# A nanobody against UPF0231 protein VP2494

A tyrosine stands out on one loop of the bacterial UPF0231 protein VP2494, keeping company with two phenylalanines and several acidic residues. That loop and the neighbouring strands were the site for our nanobody. Every structure and outcome here came from prediction, so effects on binding are presumably reasonable guesses, and none was measured.

The target: MEFEFIRNTLMGEYYVKCSMGHEIVGRWLQEEIGKDPTMIAQVEALIDKAFSLPSQEHTLTGTEISLMIQGDEVLVQENALSHDYDVEMESEFDFYDAESTASCGIEDFVALIEQWKDFLNI

The starting nanobody: QVQLVESGGGLVQAGDSLRLACAASGIISFILAMGWFRQAPGKEREYIARIETLGDKTYYADSVKGRYTISRDNAKNTAYLQMNSLKPEDTANYYCAARVIYEVGGVRDEDVYWGQGTQVTVSS

Backbone model:
């Protein structure tokens, strides 16, 4: 997983861009966490719990995008999937795509959070 | 690389309850969702229930809503289908399916896996 942080100093805005297949991780970081120190601390506490209790599911529920850590795996997923439940049977399982769901290793995820904090000077 | 095995099917009387289990095994990083489908004789396969791992969100077809409950046990990589107030029209072969993320040789991938089915017969 690769990522880039972009600052618009004129507008006071920032953008998070993640590599192909991880776009929702970038959306999650930008839209659910942002630069809020309380939210960043909750993510770090979740990472610490995941290291302490690797067999358990550790979830941070967002307003639109949620995070789960189990073992050394991190899942980021939209709360409301984009597909209508009226579609064909096979398509009930095709609603998971790179725009709505992504996973990465916990080491890559920790690096993302550390570099985000560095980008924000915190 | 992932195998699903259904169990708990059998012959029951109308009004009885039955619990199906679907156990997933193999190389599994995450199970994104597990679901149940059924196929009655002479009919097309019907989607009946799904549970999503993140948030334990559940979805039910109208034909079973209020009578069937899907649940999961993450420690066992298993989904359960509790079927109550069974009717003769619930007679079918019940299939489990799962959408799974797995890693092989450092490459993450995802796919849908199907079980072999378990027969449920409801006599009047």
């Amino acid at each position: 997983m690769e990522f880039e942080f972009i600052r618009n100093t004129l507008m006071g805005e920032y953008y998070v861009k993640c590599s192909m297949g991880h776009e929702i991780v970038g959306r999650w970081l930008q839209e659910e966490i942002g630069k809020d120190p309380t939210m960043i601390a909750q993510v770090e506490a979740l990472i610490d719990k995941a290291f302490s209790l690797p067999s358990q599911e550790h979830t941070l529920t967002g307003t639109e995008i949620s995070l789960m850590i189990q073992g050394d795996e991190v899942l980021v997923q939209e709360n409301a999937l984009s597909h209508d439940y009226d579609v064909e049977m096979e398509s009930e399982f095709d609603f998971y795509d790179a725009e709505s769901t992504a996973s990465c290793g916990i080491e890559d995820f920790v690096a993302l959070i550390e570099q985000w904090k560095d980008f924000l000077n915190i | 690389q992932v195998q699903l095995v259904e169990s708990g099917g059998g012959l029951v009387q109308a009004g009885d309850s039955l619990r199906l289990a679907c156990a997933a095994s193999g190389i599994i990083s995450f199970i994104l969702a597990m679901g149940w489908f059924r196929q009655a004789p002479g009919k097309e396969r019907e989607y009946i229930a799904r549970i999503e791992t993140l948030g334990d969100k559940t979805y039910y077809a109208d034909s079973v809503k209020g009578r069937y409950t899907i649940s999961r046990d993450n420690a066992k990589n298993t989904a359960y289908l509790q079927m109550n107030s069974l009717k003769p029209e619930d007679t079918a072969n019940y299939y489990c399916a799962a959408r799974v993320i797995y890693e092989v040789g450092g490459v993450r991938d995802e796919d849908v896996y199907w079980g072999q089915g378990t027969q449920v017969t409801v006599s009047s």

Numbering runs sequentially along each chain, without an antibody scheme. A script chose the edits, all on the nanobody, and each mutant was built on and compared with the best design so far, which we will call the reference.

## Ala33→Val/Glu103→Arg

We began with Ala33→Val/Glu103→Arg, which was superior by the score and became the reference. In CDR3, Glu103 had sat near the like charge of target Glu73, and arginine turned that repulsion into a salt bridge. In CDR1, residue 33 switched from target Tyr96 to Phe93. The charge reversal is an appealing explanation, but neither edit was tested alone.

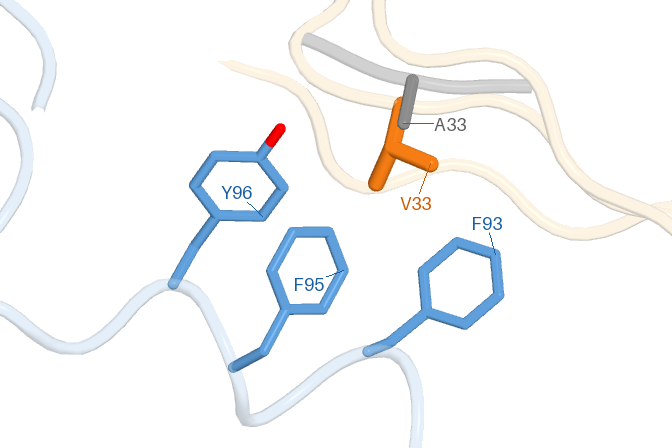
Ala33→Val beside target Phe93, Phe95 and Tyr96, with the old side chain gray, the new one orange and target residues blue. Here and below, any dashes link polar atoms that lie close in one sampled model; the text follows the consensus of the predictions, so the two can differ.

## Arg50→Asn

Arg50→Asn, in CDR2, proved far inferior by the score, yielding no reliable pose. The arginine had only grazed target Tyr85 and Glu92, so its contacts hardly explain this. Perhaps a long, positive side chain suited the acidic surroundings.

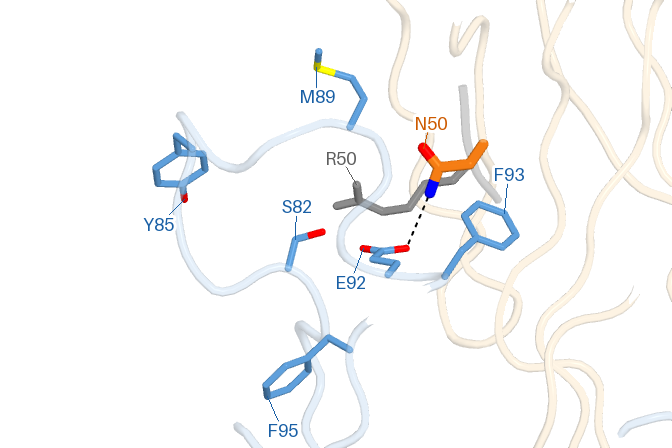
Arg50→Asn near target Tyr85, Glu92 and Phe95.

## Tyr59→Gly/Arg103→Ile

With Tyr59→Gly/Arg103→Ile, the mutant was far inferior and could not be placed confidently. Glycine removed a CDR2 ring that had rested on target Tyr85, while isoleucine could not keep the salt bridge to target Glu73. Either loss might have mattered.

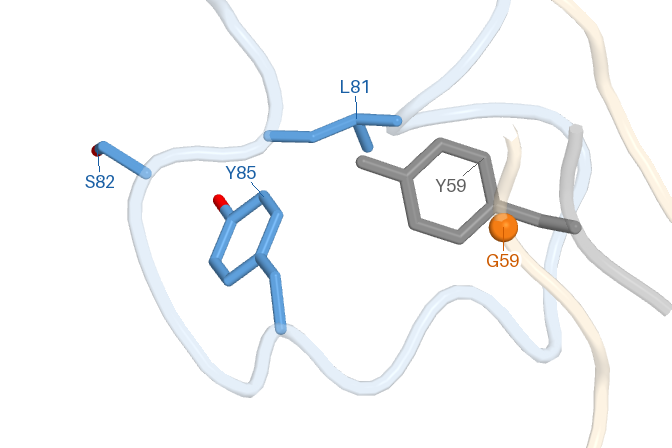
Tyr59→Gly near target Leu81, Ser82 and Tyr85.

## Arg99→Lys/Arg108→Asn

The score rated the CDR3 pair Arg99→Lys/Arg108→Asn superior, making it the new reference. Arg108 had bridged to target Glu73 and touched Cys104. Asparagine, a compact donor and acceptor, instead hydrogen-bonded to the target's Gly21 backbone, His22 and Ser103. Residue 99 traded packing and a backbone hydrogen bond at target Phe93 for packing on Tyr96, and the nanobody's Ile101 reached target Thr101 and Ala102.

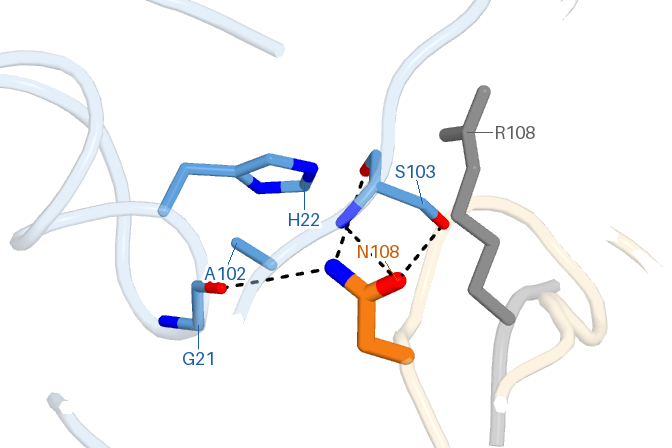
Arg108→Asn near target Gly21, His22 and Ser103, with the old binder laid onto the new pose.

## Phe30→Val

Phe30→Val came out far inferior by the score. This CDR1 ring had spanned the target's strand residues Met68, Glu73, Val74 and Leu75, of which valine reached only Leu75. It was probably too small to cover the patch.

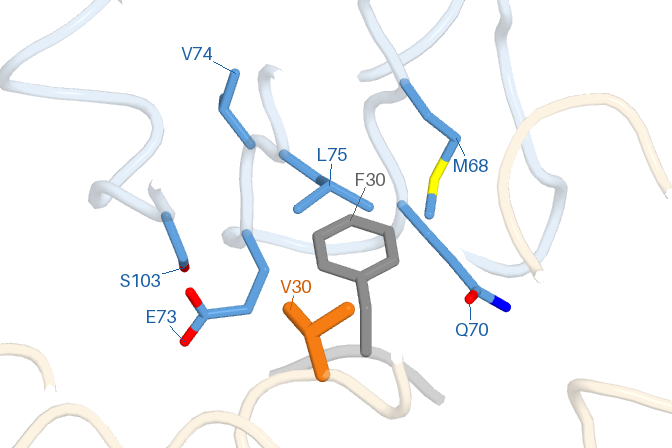
Phe30→Val against target Met68, Glu73, Val74 and Leu75.

## Asn108→Arg

The reversal Asn108→Arg was far inferior to the reference. Arginine regained the salt bridge to target Glu73 but lost the bonds to Gly21 and His22, and the pose shifted. With Lys99 unchanged, this isolated the value of asparagine, whose short amide apparently fitted better than a long, charged side chain.

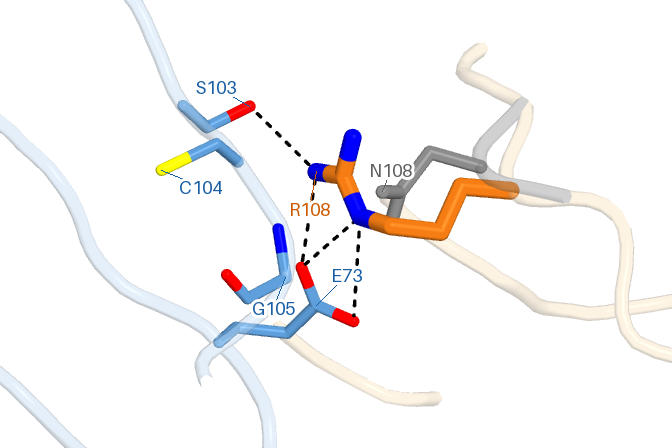
Asn108→Arg near target Glu73, Ser103 and Cys104, with the old binder laid onto the new pose.

## Phe30→Gln

By the score, Phe30→Gln was far inferior. Of the ring's partners on the target, glutamine kept just Leu75. A flexible, polar side chain presumably made a poor cover for this largely hydrophobic surface.

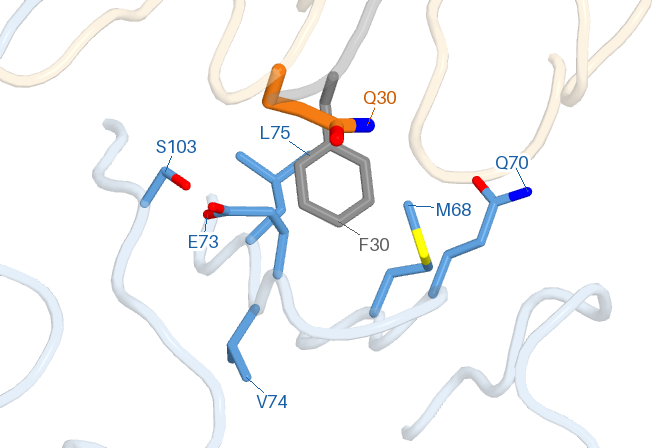
Phe30→Gln against target Met68, Val74 and Leu75.

## Phe30→Leu/Leu54→Phe

Phe30→Leu/Leu54→Phe gave a far inferior mutant with no trustworthy pose. It took the ring off the target's Met68 and Leu75 and added one in CDR2, where leucine had lain against target Ser66 and Gln77. Lost coverage or crowding could have been responsible.

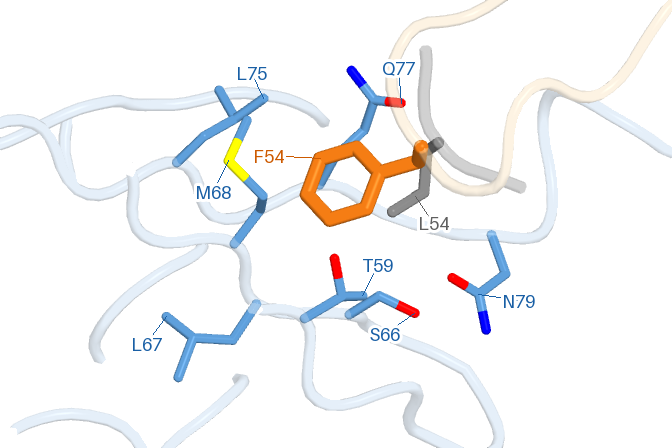
Leu54→Phe near target Ser66, Met68 and Gln77.

## Asn108→Arg/Val112→Asn

The combination Asn108→Arg/Val112→Asn was far inferior by the score. Arginine again exchanged the hydrogen-bond network for a salt bridge to target Glu73, and the pose moved. In CDR3, Val112 had made no consistent contact, and asparagine merely brushed target Phe93 and Asp94. The edit at 108 could account for the result by itself.

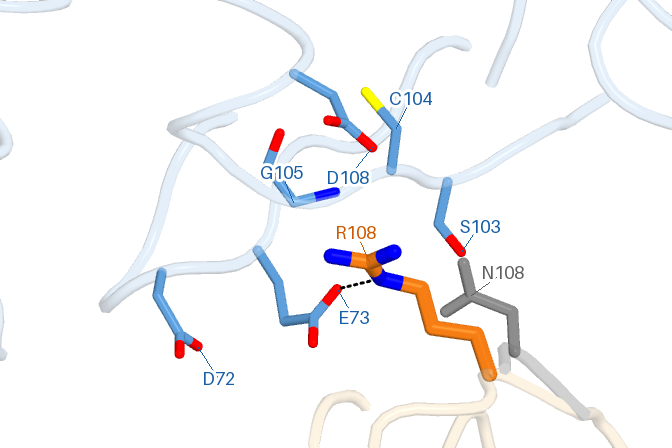
Asn108→Arg near target Glu73, Ser103 and Cys104, with the old binder laid onto the new pose.

## Leu32→Val

Shortening a CDR1 side chain with Leu32→Val left the design far inferior. Leucine had touched target Leu75, Tyr96 and Thr101, linking the strands to the aromatic loop. Valine lost Thr101 and the nanobody shifted, suggesting that reach mattered here.

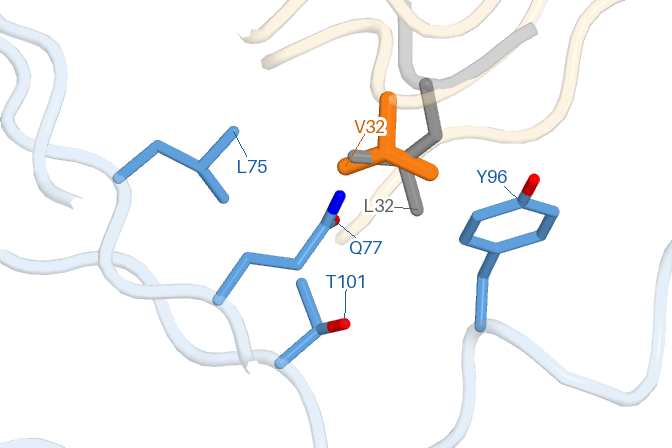
Leu32→Val among target Leu75, Tyr96 and Thr101.

## Leu32→Pro

For Leu32→Pro, the score was far inferior, and no dependable pose emerged. Proline lacks leucine's reach toward target Leu75, Tyr96 and Thr101, and its constrained backbone may also have distorted CDR1.

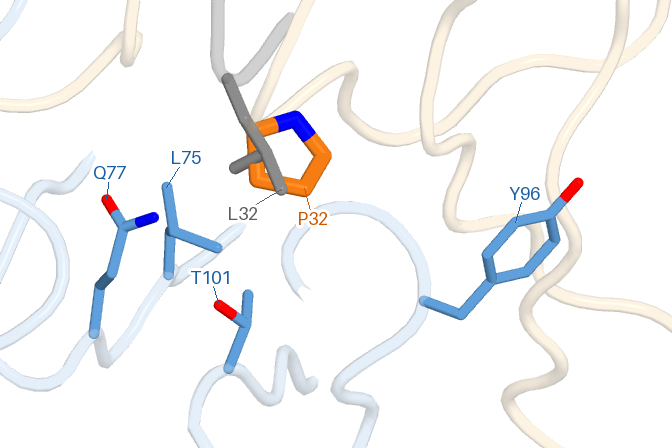
Leu32→Pro near target Leu75, Tyr96 and Thr101.

## Lys57→Ile/Asn108→Arg

Lys57→Ile/Asn108→Arg ranked as far inferior. In CDR2, lysine had scarcely touched target Ser82, whereas isoleucine settled against Ala80. But Arg108 once more gave up the bonds to target Gly21 and His22 as the pose shifted, likely masking any effect at 57.

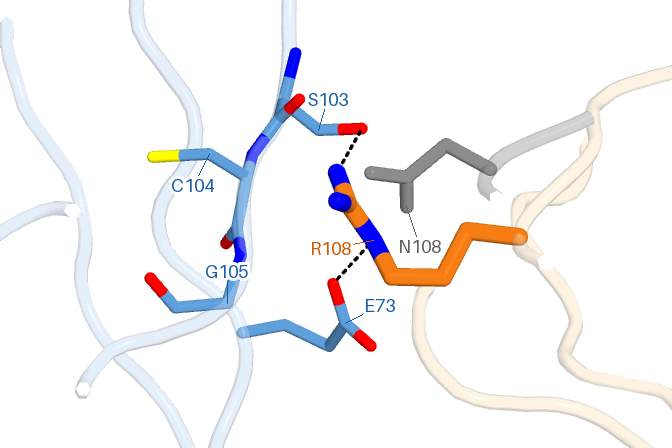
Asn108→Arg near target Ser103 and Cys104, with the old binder laid onto the new pose.

## Ser29→Leu/Thr53→Val

The score judged Ser29→Leu/Thr53→Val far inferior. Both edits removed a hydroxyl. In CDR1, leucine still touched target Glu73 but could not hydrogen-bond to it as serine had. In CDR2, valine lost threonine's contact with target Met68 and only skimmed Glu57. We cannot apportion the cost between them.

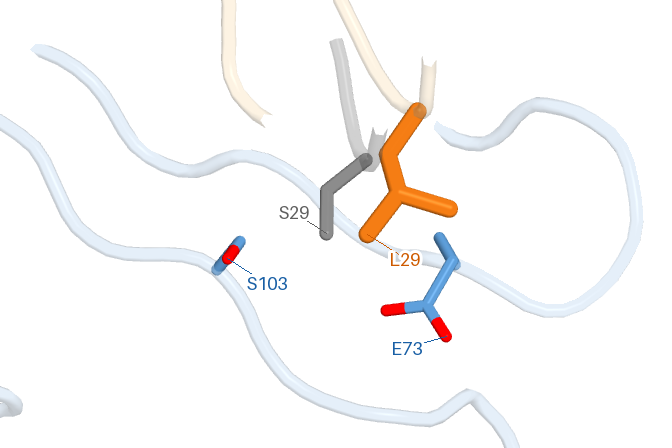
Ser29→Leu beside target Glu73 and Ser103.

## Leu32→Ile/Arg103→Gly

Leu32→Ile/Arg103→Gly was inferior by the score. Isoleucine kept leucine's target partners, although the pose changed. Glycine hydrogen-bonded to target Ser103 through its backbone but forfeited arginine's salt bridge to Glu73 and packing on Cys104. That loss, or isoleucine's different branching, may explain the decline.

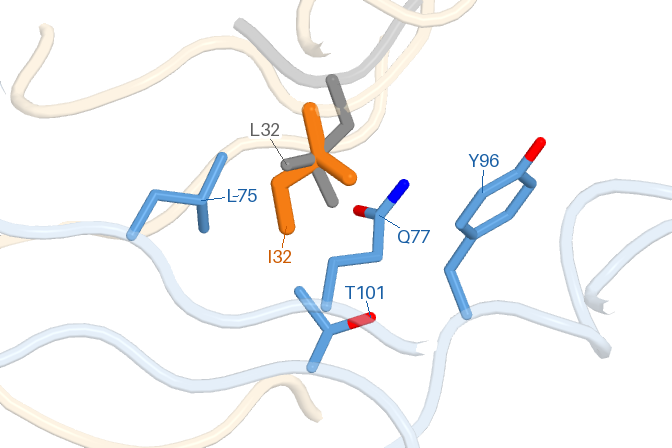
Leu32→Ile among target Leu75, Tyr96 and Thr101.

## Phe30→Val/Lys57→Phe

A far inferior score followed Phe30→Val/Lys57→Phe. Valine touched target Glu73 and Leu75 but left Met68 and Val74, while the new ring at 57 found no lasting partner in place of lysine's faint contact. The result resembled that of Phe30→Val alone.

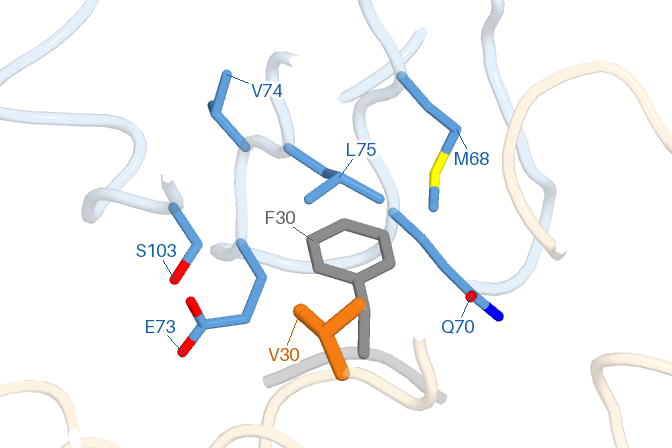
Phe30→Val against target Met68, Glu73 and Leu75.

## Leu32→Met

The single edit Leu32→Met was inferior by the score. Methionine held on to target Tyr96 and Thr101 but lost Leu75, and the pose shifted. It cost less than valine or proline, so length probably helped, with leucine's shape fitting best.

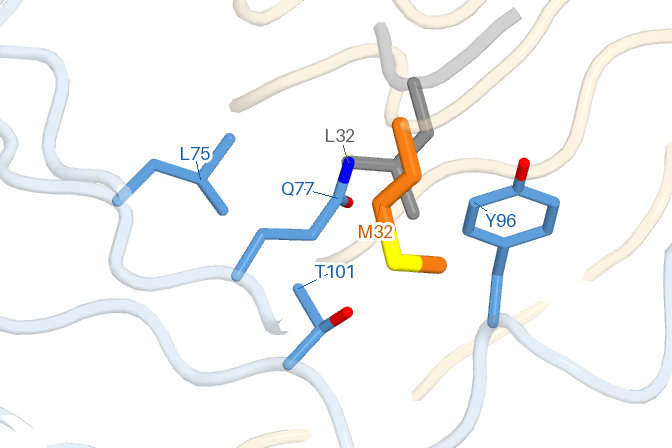
Leu32→Met among target Leu75, Tyr96 and Thr101.

## Phe30→Ile

Phe30→Ile turned out far inferior. Isoleucine touched target Glu73 and Leu75 but, unlike phenylalanine, missed Met68 and Val74. Hydrophobicity alone seemed insufficient, since every replacement tried here also lacked the ring's breadth.

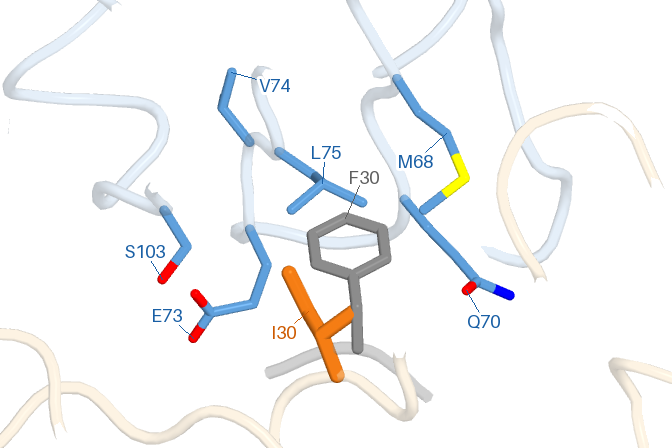
Phe30→Ile against target Met68, Val74 and Leu75.

## Glu110→Leu

With Glu110→Leu, in CDR3, the mutant was superior by the score and became the reference. Glutamate had made only glancing contact with target Tyr96 and Thr101, while leucine packed against both and against Asp97. The gain plausibly came from covering the tyrosine and removing a negative charge beside an acidic loop.

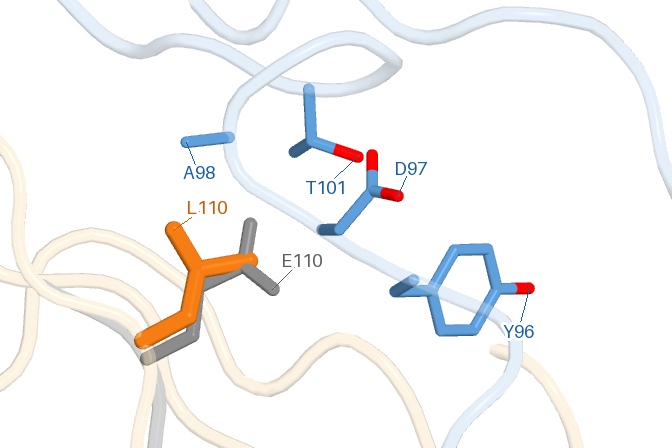
Glu110→Leu against target Tyr96, Asp97 and Thr101.

## The resulting design

That mutant was the best overall, carrying Ala33→Val/Arg99→Lys/Glu103→Arg/Arg108→Asn/Glu110→Leu. It was far superior to the start by the score, and its interface was predicted with confidence.

Its sequence: QVQLVESGGGLVQAGDSLRLACAASGIISFILVMGWFRQAPGKEREYIARIETLGDKTYYADSVKGRYTISRDNAKNTAYLQMNSLKPEDTANYYCAAKVIYRVGGVNDLDVYWGQGTQVTVSS

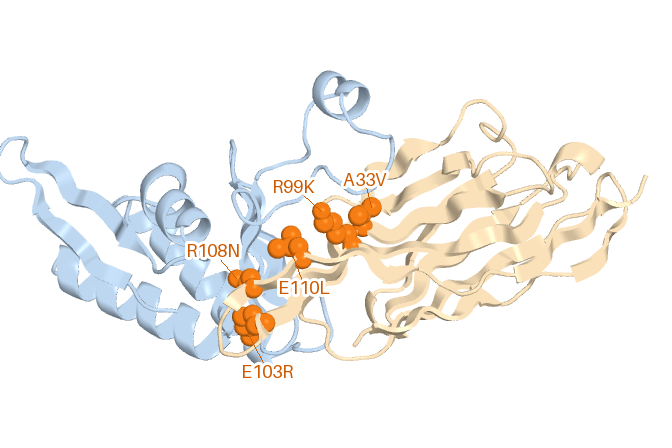
The whole final complex, with the target pale blue, the binder pale orange and side chains that differ from the start as orange spheres.

## What this target wants

The predictions favor hydrophobic cover across the target's strands and aromatic loop. That means a broad ring at nanobody position 30 over target Met68 and Leu75, leucine at 32 linking target Leu75 to Tyr96, and leucine at 110 against target Tyr96 and Thr101. The nanobody's Val33 and Lys99 also met target Phe93 and Tyr96 in the final model, though neither was tested separately.

Among polar residues, the predictions favor asparagine at nanobody position 108, bonding to target Gly21, His22 and Ser103, and arginine at 50, which finally paired with target Asp86. Nanobody Arg103 and Ser29 appear to suit target Glu73, on the weaker evidence of paired edits.

They argue against smaller or polar residues at nanobody position 30, short or rigid ones at 32, and probably glutamates facing the target's acidic residues. They also argue against arginine at 108, where a salt bridge apparently could not make up for well-placed hydrogen bonds.